The binder covers a largely helical surface of TsaB from Paracoccaceae, the dimerization subunit of the tRNA (adenosine(37)-N6)-threonylcarbamoyltransferase complex. Nonpolar side chains, many of them small, make up much of this surface, alongside charged residues and stretches of loop. The starting design, a 92-residue minibinder, lays four strands against it.

Target sequence: MKILALDTAGPHCSVAVTEWREVLTSLTERMDRGQAERLVPMAQTALELAGVGWRDLDAIAVGVGPGNFTGIRIAVAAARGLALALDIRAIGVSTFDALALDCIGPVLVSLDARRGRYYLRGYGEADLSPRIADPHELRALPLPPGTVVLGHHAARIAADLELTAGPETSTPDPEAFAFAAHLIEGGEAPAPLYLRAADAALPSEPPPPILDDA

Starting binder sequence: RRRDDNMILLIIVDGDGEIIINTINDDGVDQKAYRAEPLGPFSDEFLEDLEEALESAKEEKGRIVLVRDDDVPAENRLYREIKRIIREFLRR

Predicted complex (target, then binder):
Amino acid sequence: MKILALDTAGPHCSVAVTEWREVLTSLTERMDRGQAERLVPMAQTALELAGVGWRDLDAIAVGVGPGNFTGIRIAVAAARGLALALDIRAIGVSTFDALALDCIGPVLVSLDARRGRYYLRGYGEADLSPRIADPHELRALPLPPGTVVLGHHAARIAADLELTAGPETSTPDPEAFAFAAHLIEGGEAPAPLYLRAADAALPSEPPPPILDDA
Amino acid sequence: RRRDDNMILLIIVDGDGEIIINTINDDGVDQKAYRAEPLGPFSDEFLEDLEEALESAKEEKGRIVLVRDDDVPAENRLYREIKRIIREFLRR
């Protein structure tokens, strides 16, 4: 099963080509802007280096965030269009799932939501739905002892909550999106993962339909 | 390896009025980007390049896909007009 993975949820453009758990190609370019112009050419380069054609793909995995939503929209639109053109699945993978991949035990993933806030999700016995939280809300979270904190400010959060600090990287390798995609059921088209605070505006509309005018 | 029948024409419209035309085939990706004002005309360059891309896709029996970013509504003028141009071309 060959998967092309796309991620533009941060100051980067990342692609990978995998066959099951084997990484055939993994490419990352750091950039603050220009993801829209780089994504599809980078995917082509990754496929060429892997010796894989577009029509050899079984699925496209795409990072849906949370993160840089301008970049996320670019990647989601491209993944949906390419998957339609190729008659394959496009699979949305959260940044949380990619970072928590292969973790065992209770894990809290933290991402930068700007203005001192966090995007949070918990796994295992630290079962916490995706949300935005202020720092003062952290102590009220129902996190079991021994929860490992990953990602943005992991050491600071772990110290404040008397938990275990894990890695502070909040940028997954692009292949992690492909690996996580194997665990995702369902056929819904990917859409950006919009999270809101208690009083935030409602999420944007559902993903636009893909036009197929063959 | 197959040639020509792998061609994909992928057109993306974003919320800032940027339009990206991706022509994907065995030889690589040809990509061109354009910016249009929400209520202004398309440039002659865009219209000529779109026509050429559509003719190439038809000739090579490629797939033509028009997508919009998640924050672009279906009523967006640029998206609707590009969709109309593609539909008119395909009726020829």
């Amino acid at each position: 099963m060959k998967i092309l993975a796309l991620d533009t949820a941060g100051p980067h453009c990342s692609v990978a080509v995998t066959e099951w758990r084997e990484v055939l190609t993994s490419l990352t370019e750091r950039m603050d802007r220009g993801q829209a112009e780089r994504l599809v050419p980078m995917a082509q380069t990754a496929l060429e280096l892997a010796g894989v054609g577009w029509r050899d793909l079984d699925a496209i995995a795409v990072g849906v965030g949370p993160g840089n939503f301008t970049g996320i929209r670019i990647a989601v639109a491209a993944a949906r269009g390419l998957a339609l053109a190729l008659d394959i699945r496009a699979i949305g993978v959260s940044t949380f799932d990619a970072l928590a991949l292969d973790c065992i035990g209770p894990v809290l993933v933290s991402l930068d939501a700007r203005r001192g806030r966090y995007y949070l999700r918990g796994y295992g016995e630290a079962d916490l739905s995706p949300r935005i939280a202020d720092p003062h809300e952290l102590r009220a979270l129902p996190l079991p002892p021994g929860t490992v904190v990953l990602g943005h400010h992991a050491a600071r959060i772990a110290a404040d909550l008397e938990l275990t600090a894990g890695p502070e990287t909040s940028t997954p390798d692009p292949e992690a999106f492909a690996f996580a995609a194997h665990l995702i059921e369902g056929g819904e088209a990917p859409a950006p993962l919009y999270l809101r605070a208690a009083d935030a505006a409602l999420p944007s509309e559902p993903p636009p339909p893909i036009l197929d005018d063959a | 390896r197959r040639r020509d029948d792998n061609m994909i024409l992928l057109i993306i419209v974003d919320g800032d009025g940027e339009i990206i035309i991706n022509t994907i085939n065995d030889d690589g990706v040809d990509q061109k980007a354009y910016r249009a004002e929400p209520l202004g005309p398309f440039s002659d360059e865009f219209l000529e390049d779109l026509e050429e891309a559509l003719e190439s896709a038809k000739e090579e029996k490629g797939r033509i896909v028009l997508v919009r970013d998640d924050d672009v509504p279906a009523e967006n003028r640029l998206y609707r007009e590009i969709k109309r141009i593609i539909r008119e071309f395909l009726r020829r």

All structures and outcomes here are computed rather than measured, with each replacement judged by how favorable the predicted interface looks. Every variant is built on the incumbent, the best binder so far, and its replacements are kept only if it outperforms that design.

## Variant 1

Binder I12, in the first strand, rests on target A78. What does I12F do?

Result: I12F is predicted to weaken binding. The ring lies against target A77 instead, the binder shifts, and binder V67 loses its own contact with A77. Phenylalanine may be too bulky for this spot.

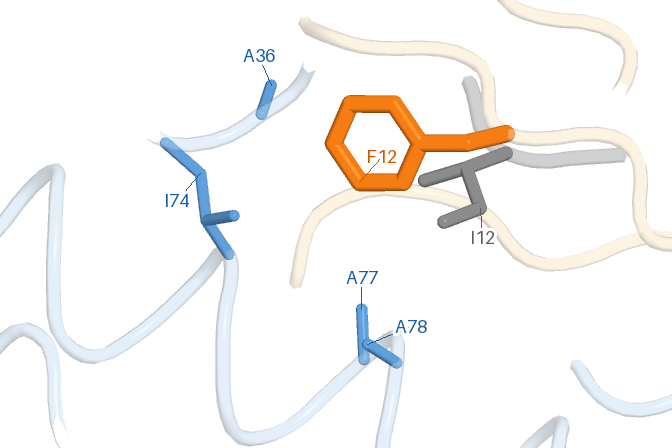
I12F, with the old side chain in gray, the new one in orange, and target A36, I74, A77 and A78 in blue. Throughout, dashed lines are the polar contacts of just the one model drawn; the description keeps to bonds found in a majority of the models.

## Variant 2

What happens when I24W and V67I enlarge two nonpolar side chains on the strands?

Result: Computed binding goes down sharply. Binder I24 sat against target V40 and W54, and binder V67 against target A77, but the variant cannot be placed reliably. Crowding at either site is plausible.

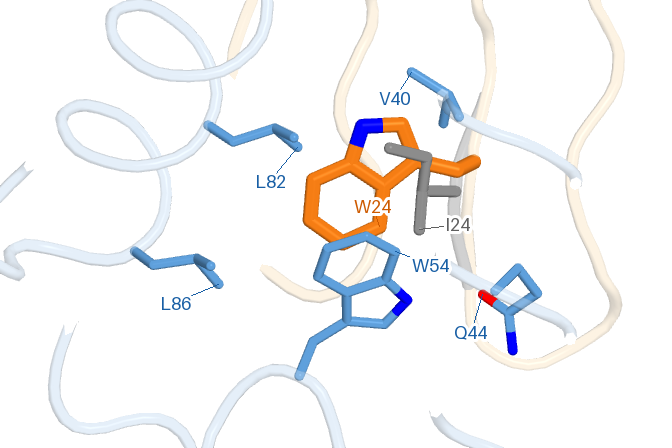
I24W among target V40, Q44, W54, L82 and L86.

## Variant 3

How does the binder fare with R68T in the fourth strand and L90E in the second helix?

Result: Predicted binding is about unchanged, so neither is kept. Binder position 68 gives up target P208 and only grazes target A77, while binder E90 brushes target D213. The pose shifts, and the hydrogen bond to target Y194 passes from binder D70 to D71, so gains may offset losses.

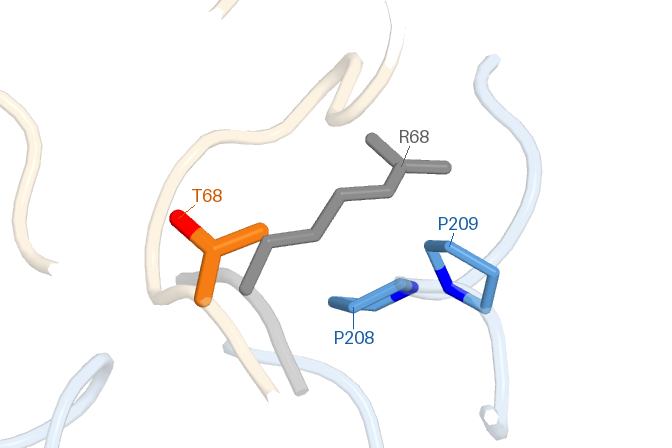
R68T beside target P208 and P209.

## Variant 4

I24R and V29E put opposite charges on the second and third strands. What follows?

Result: The pair is expected to hurt badly. Both original side chains leaned on target V40, and no dependable pose emerges for the variant. Burying charge against a nonpolar patch is probably costly, though the two effects cannot be separated.

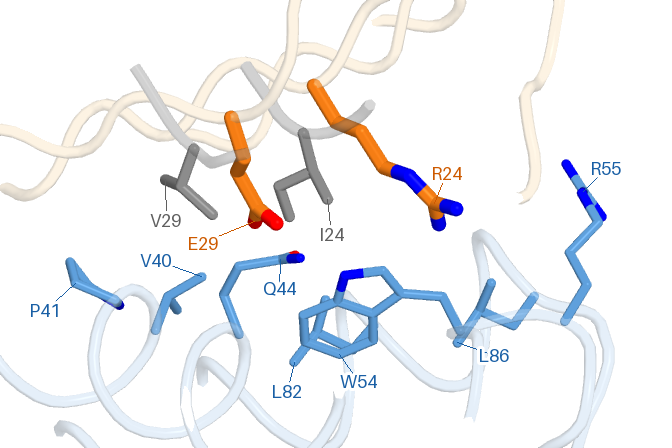
V29E and I24R, with target residues including V40, P41, Q44 and W54.

## Variant 5

What about V29Q alone, a polar but uncharged replacement?

Result: V29Q underperforms in silico. Glutamine retains the contact with target Q44 but trades target V40 for P41. The valine-to-valine contact seems to be the better fit.

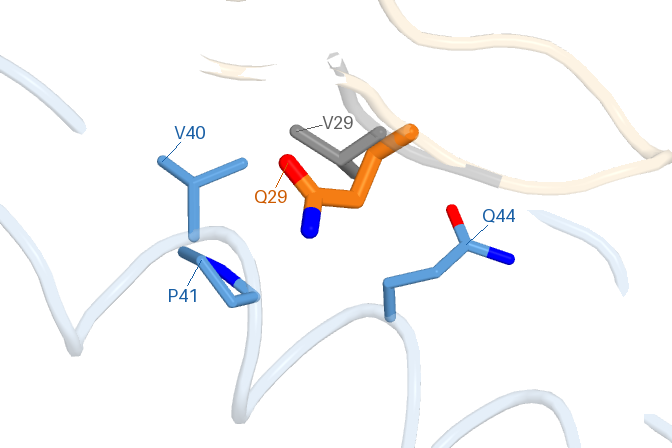
V29Q with target V40, P41 and Q44.

## Variant 6

Do N25D in the second strand and V67L in the fourth change the prediction?

Result: The variant comes out far behind, with no trustworthy pose. Binder N25 had no lasting contact, whereas binder V67 lay on target A77. That casts suspicion on the larger leucine, although the new negative charge could also matter.

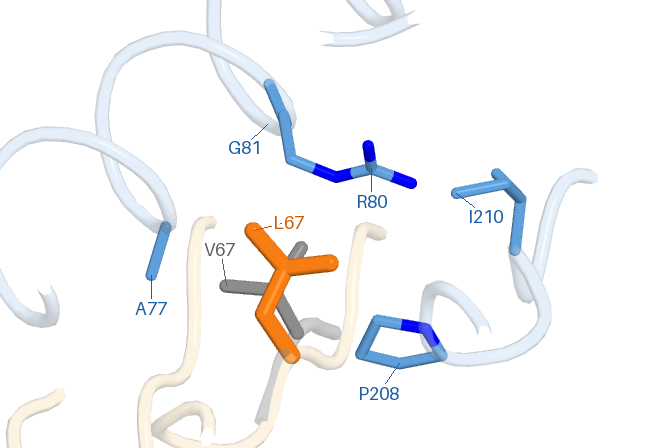
V67L with target A77, R80, G81, P208 and I210.

## Variant 7

I24N makes one second-strand side chain polar with little change in size. What is the effect?

Result: I24N is predicted to weaken binding greatly. Without isoleucine against target V40 and W54, the binder's placement becomes uncertain. Since this is the only replacement, it suggests that the patch needs a nonpolar partner, perhaps because an amide must shed water there without gaining hydrogen bonds.

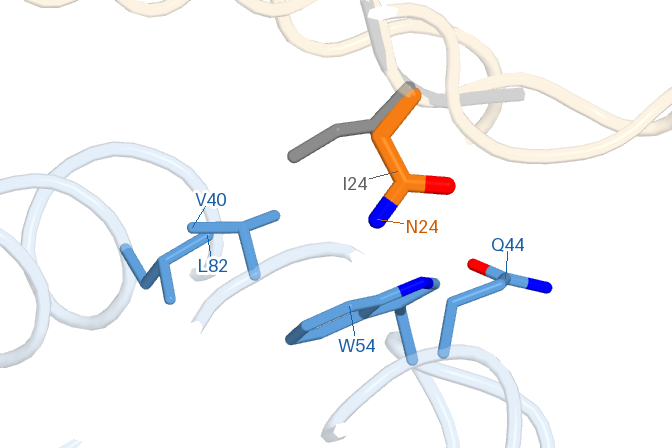
I24N laid onto the incumbent's pose, with target V40, Q44, W54 and L82.

## Variant 8

Where does G28D in the third strand, paired with R68V, leave the design?

Result: It comes out roughly level, and the incumbent stays. Binder D28 only skims target Q44, and binder V68 lets go of target P208. In the shifted pose, a salt bridge from binder D16 to target R33 may help compensate for packing lost on target A78, G81 and A85.

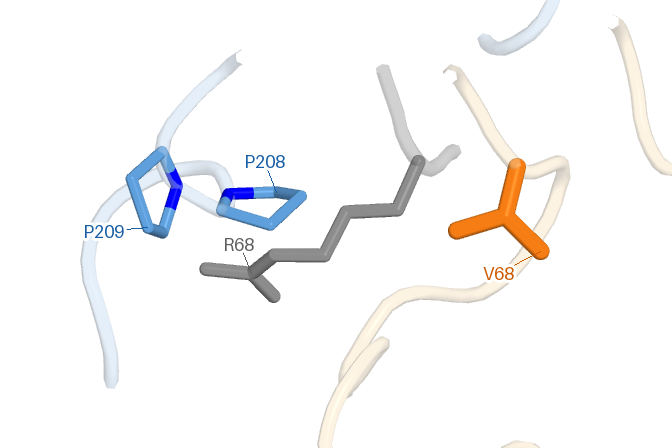
R68V near target P208 and P209.

## Variant 9

D69E lengthens an acidic side chain in the loop after the fourth strand. Does one carbon matter?

Result: D69E is predicted to strengthen binding and is carried forward. Glutamate keeps the contact with target R73 and also reaches target I74. The added packing appears to outweigh a hydrogen bond lost between binder Q31 and the backbone of target E37.

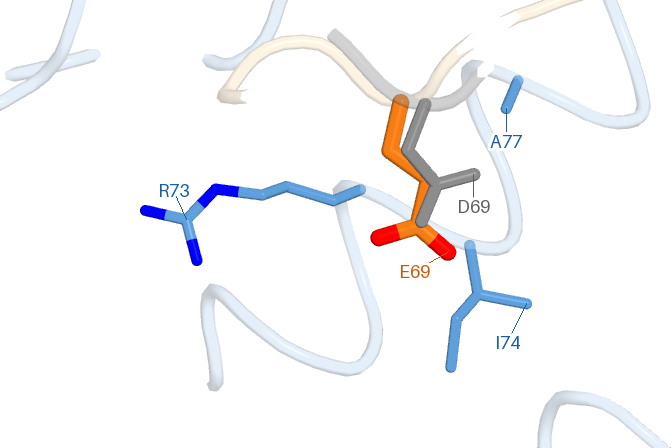
D69E with target R73, I74 and A77.

## Variant 10

What comes of combining I24T with I64F in the fourth strand?

Result: Computed binding drops steeply. Binder T24 still meets target W54 but no longer target V40, and binder V65 loses target L84. Binder position 64 only grazes the target's tail with either side chain. The smaller, more polar threonine is the likelier cause, given I24N, but it is not tested alone.

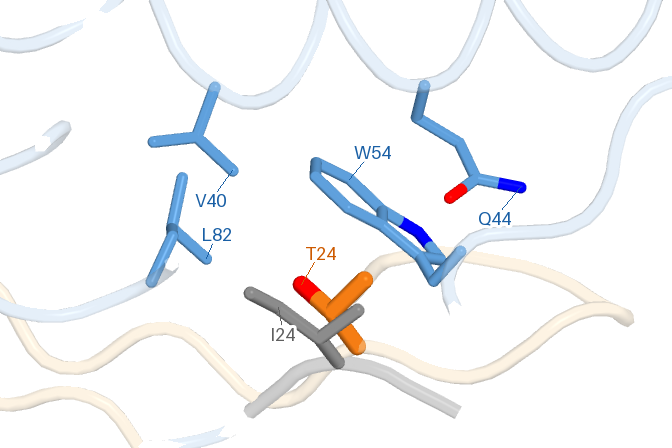
I24T with target V40, Q44, W54 and L82.

## Variant 11

N25R and D26E lengthen two side chains where the second strand runs into a loop. How do they fare?

Result: The pair comes out ahead in the prediction, and both join D69E in the incumbent. Each only brushes target Q44, as binder N25 already did, so direct contacts explain little. The benefit may be indirect: binder N6 gains a backbone hydrogen bond with target R55, and binder Q31 regains its bond to the backbone of target E37.

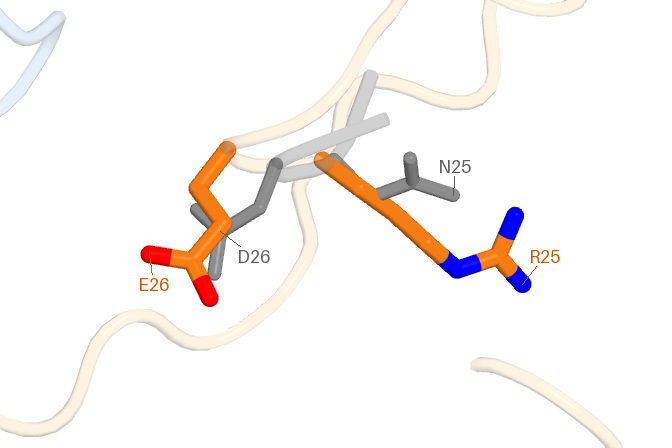
N25R and D26E, with no target residue near enough to draw.

## Variant 12

What do L66A in the fourth strand and D71L in the following loop do together?

Result: They are expected to hurt. Binder D71 formed a salt bridge with target R73, whereas leucine settles on target P192. Binder D70 loses target P192 and Y194, and binder position 66 loses a faint touch on target L211. The missing charge pair is a reasonable explanation, though L66A may contribute.

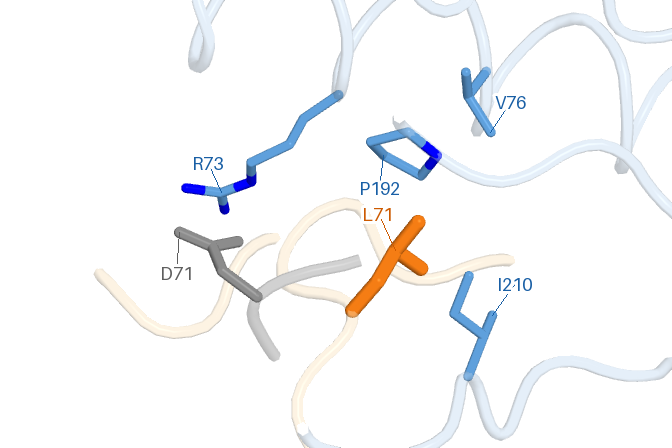
D71L with target R73, V76, P192 and I210.

## Variant 13

D70F adds a ring to that loop, while Y79S removes one from the second helix. What is the net effect?

Result: The variant underperforms by a wide margin in silico. Binder F70 adds contacts with target A191 and E205 but cannot make aspartate's hydrogen bond to target Y194. Binder D71 stops packing against target R73, and binder position 79 loses its slight contact with target L211. Either replacement could be responsible.

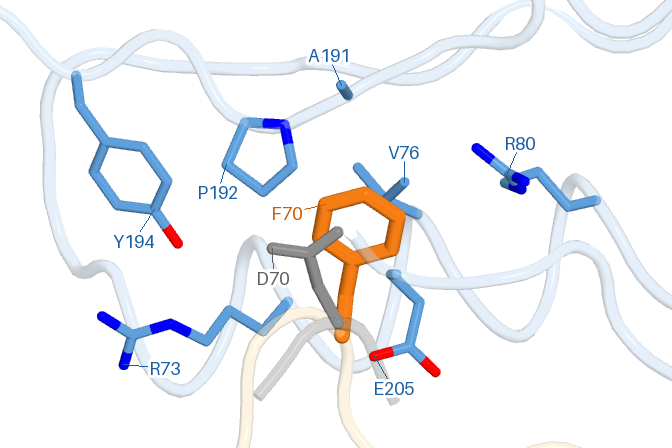
D70F, with target residues including R73, A191, P192, Y194 and E205.

## Variant 14

With binder R25 and E26 now in place, what does the reversal E69D do?

Result: Computed binding goes down, so glutamate stays. Aspartate still meets target R73 but falls short of target I74, supporting the idea that reach is what counts here.

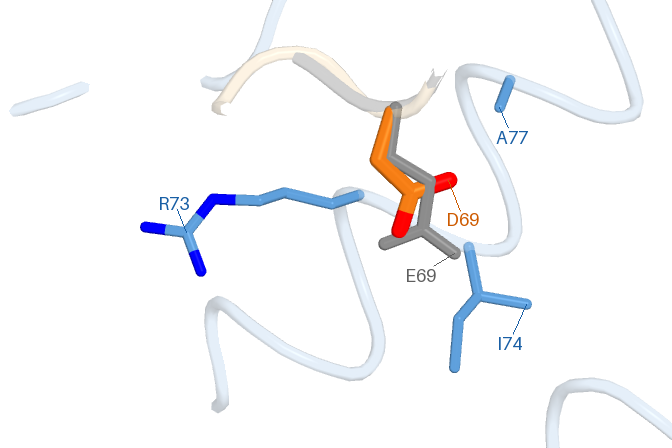
E69D with target R73, I74 and A77.

## Variant 15

How do D14T in the first strand and I20L in the second compare with the incumbent?

Result: The prediction hardly moves, and neither is adopted. Binder position 14 has no persistent target contact before or after, and leucine rests on target A36 as isoleucine did.

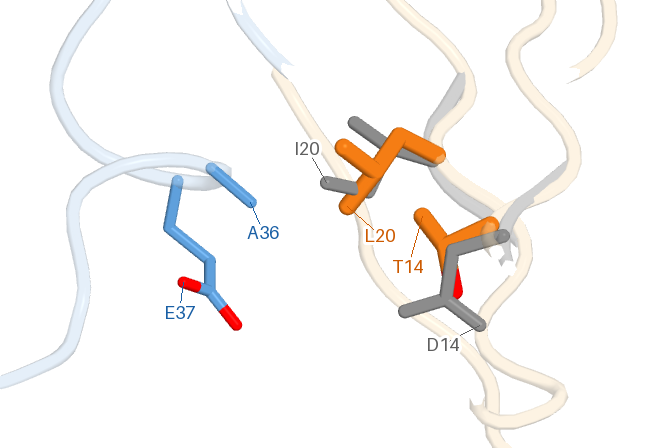
I20L and D14T with target A36 and E37.

## Variant 16

Does M7L, in the loop before the first strand, make a difference?

Result: M7L comes out behind in the prediction. Methionine's glancing contact with target R55 disappears, as does the backbone hydrogen bond between binder N6 and that arginine. The branched leucine may alter how the loop sits.

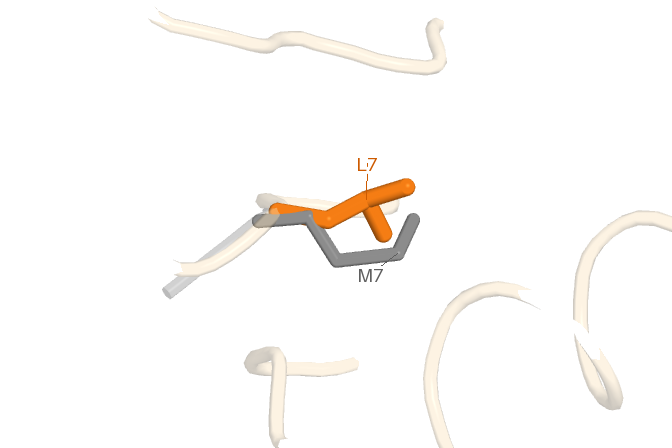
M7L, with no target residue close enough to show.

## Variant 17

What does I20L do on its own?

Result: It performs about equally in silico and is not kept. Leucine touches target A36 more lightly than isoleucine does, suggesting that the exact fit there matters little.

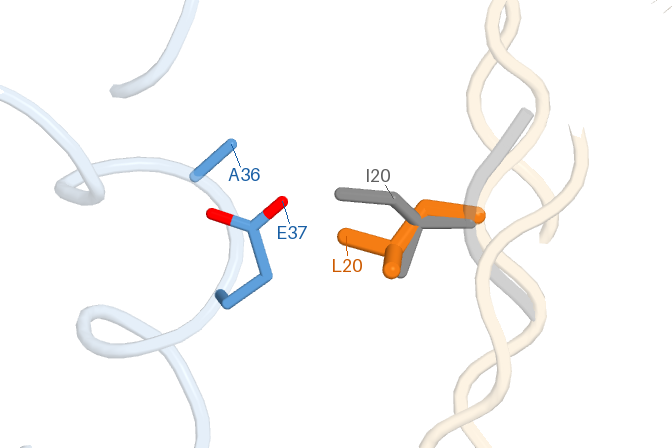
I20L beside target A36 and E37.

## Variant 18

Binder Y79 only brushes target L211. What happens with Y79M?

Result: Y79M is predicted to weaken binding severely. Methionine makes no lasting target contact, binder D70 loses target P192 and Y194, and binder D71 no longer packs against target R73. Tyrosine may hold that acidic loop in position, which would mean Y79S could also account for much of variant 13's decline.

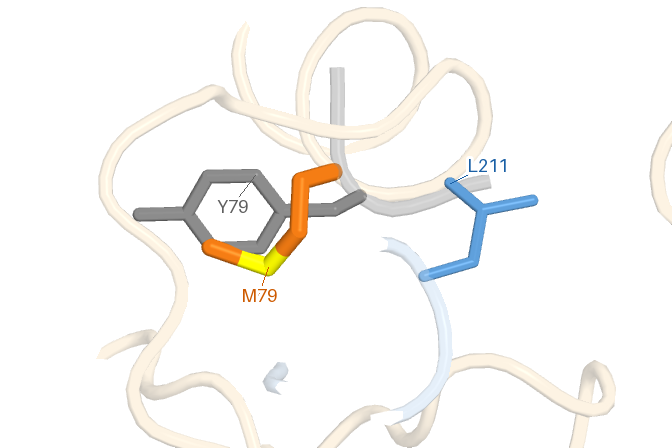
Y79M with target L211.

## What this target wants

The best design is variant 11, which carries N25R, D26E and D69E. It far outperforms the starting binder in silico, and its interface is modelled with confidence.

Final binder sequence: RRRDDNMILLIIVDGDGEIIINTIREDGVDQKAYRAEPLGPFSDEFLEDLEEALESAKEEKGRIVLVREDDVPAENRLYREIKRIIREFLRR

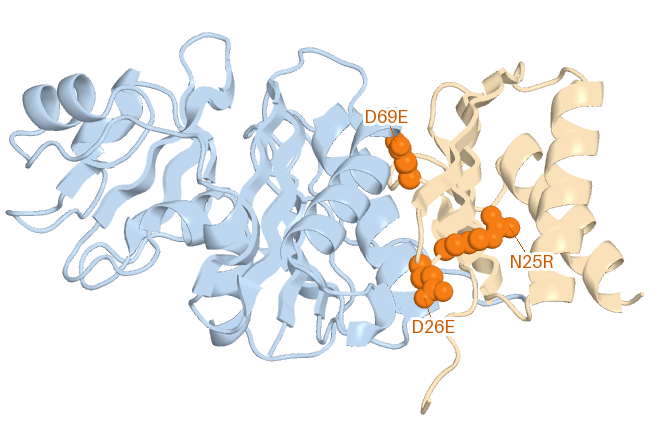
The final complex, with the target in pale blue, the binder in pale orange, and side chains that differ from the start as orange spheres.

The predictions favor compact nonpolar side chains where the binder's strands meet the target's helices. Binder I24, against target V40 and W54, is the clearest case, since every variant that replaces it falls far behind. Binder V29 also covers target V40, and binder I12 fits target A78. Binder V67 on target A77 seems worth keeping, although it is only ever changed alongside another residue. Binder I8, L10 and V65 extend this nonpolar face but are untested.

Around target R73, the predictions favor an acidic binder loop: E69 to reach target I74, D70 to hydrogen-bond with target Y194, and D71 for the salt bridge. Only the first is tested in isolation. They also favor binder R25 and E26 as a pair, and retaining binder M7 and Y79, which may support their neighbors' contacts. Binder positions 20 and 68 look more tolerant.

The changes to avoid, by these predictions, are extra bulk or polarity on the nonpolar face, nonpolar replacements in the acidic loop, and removal of binder Y79, however little of the target it touches.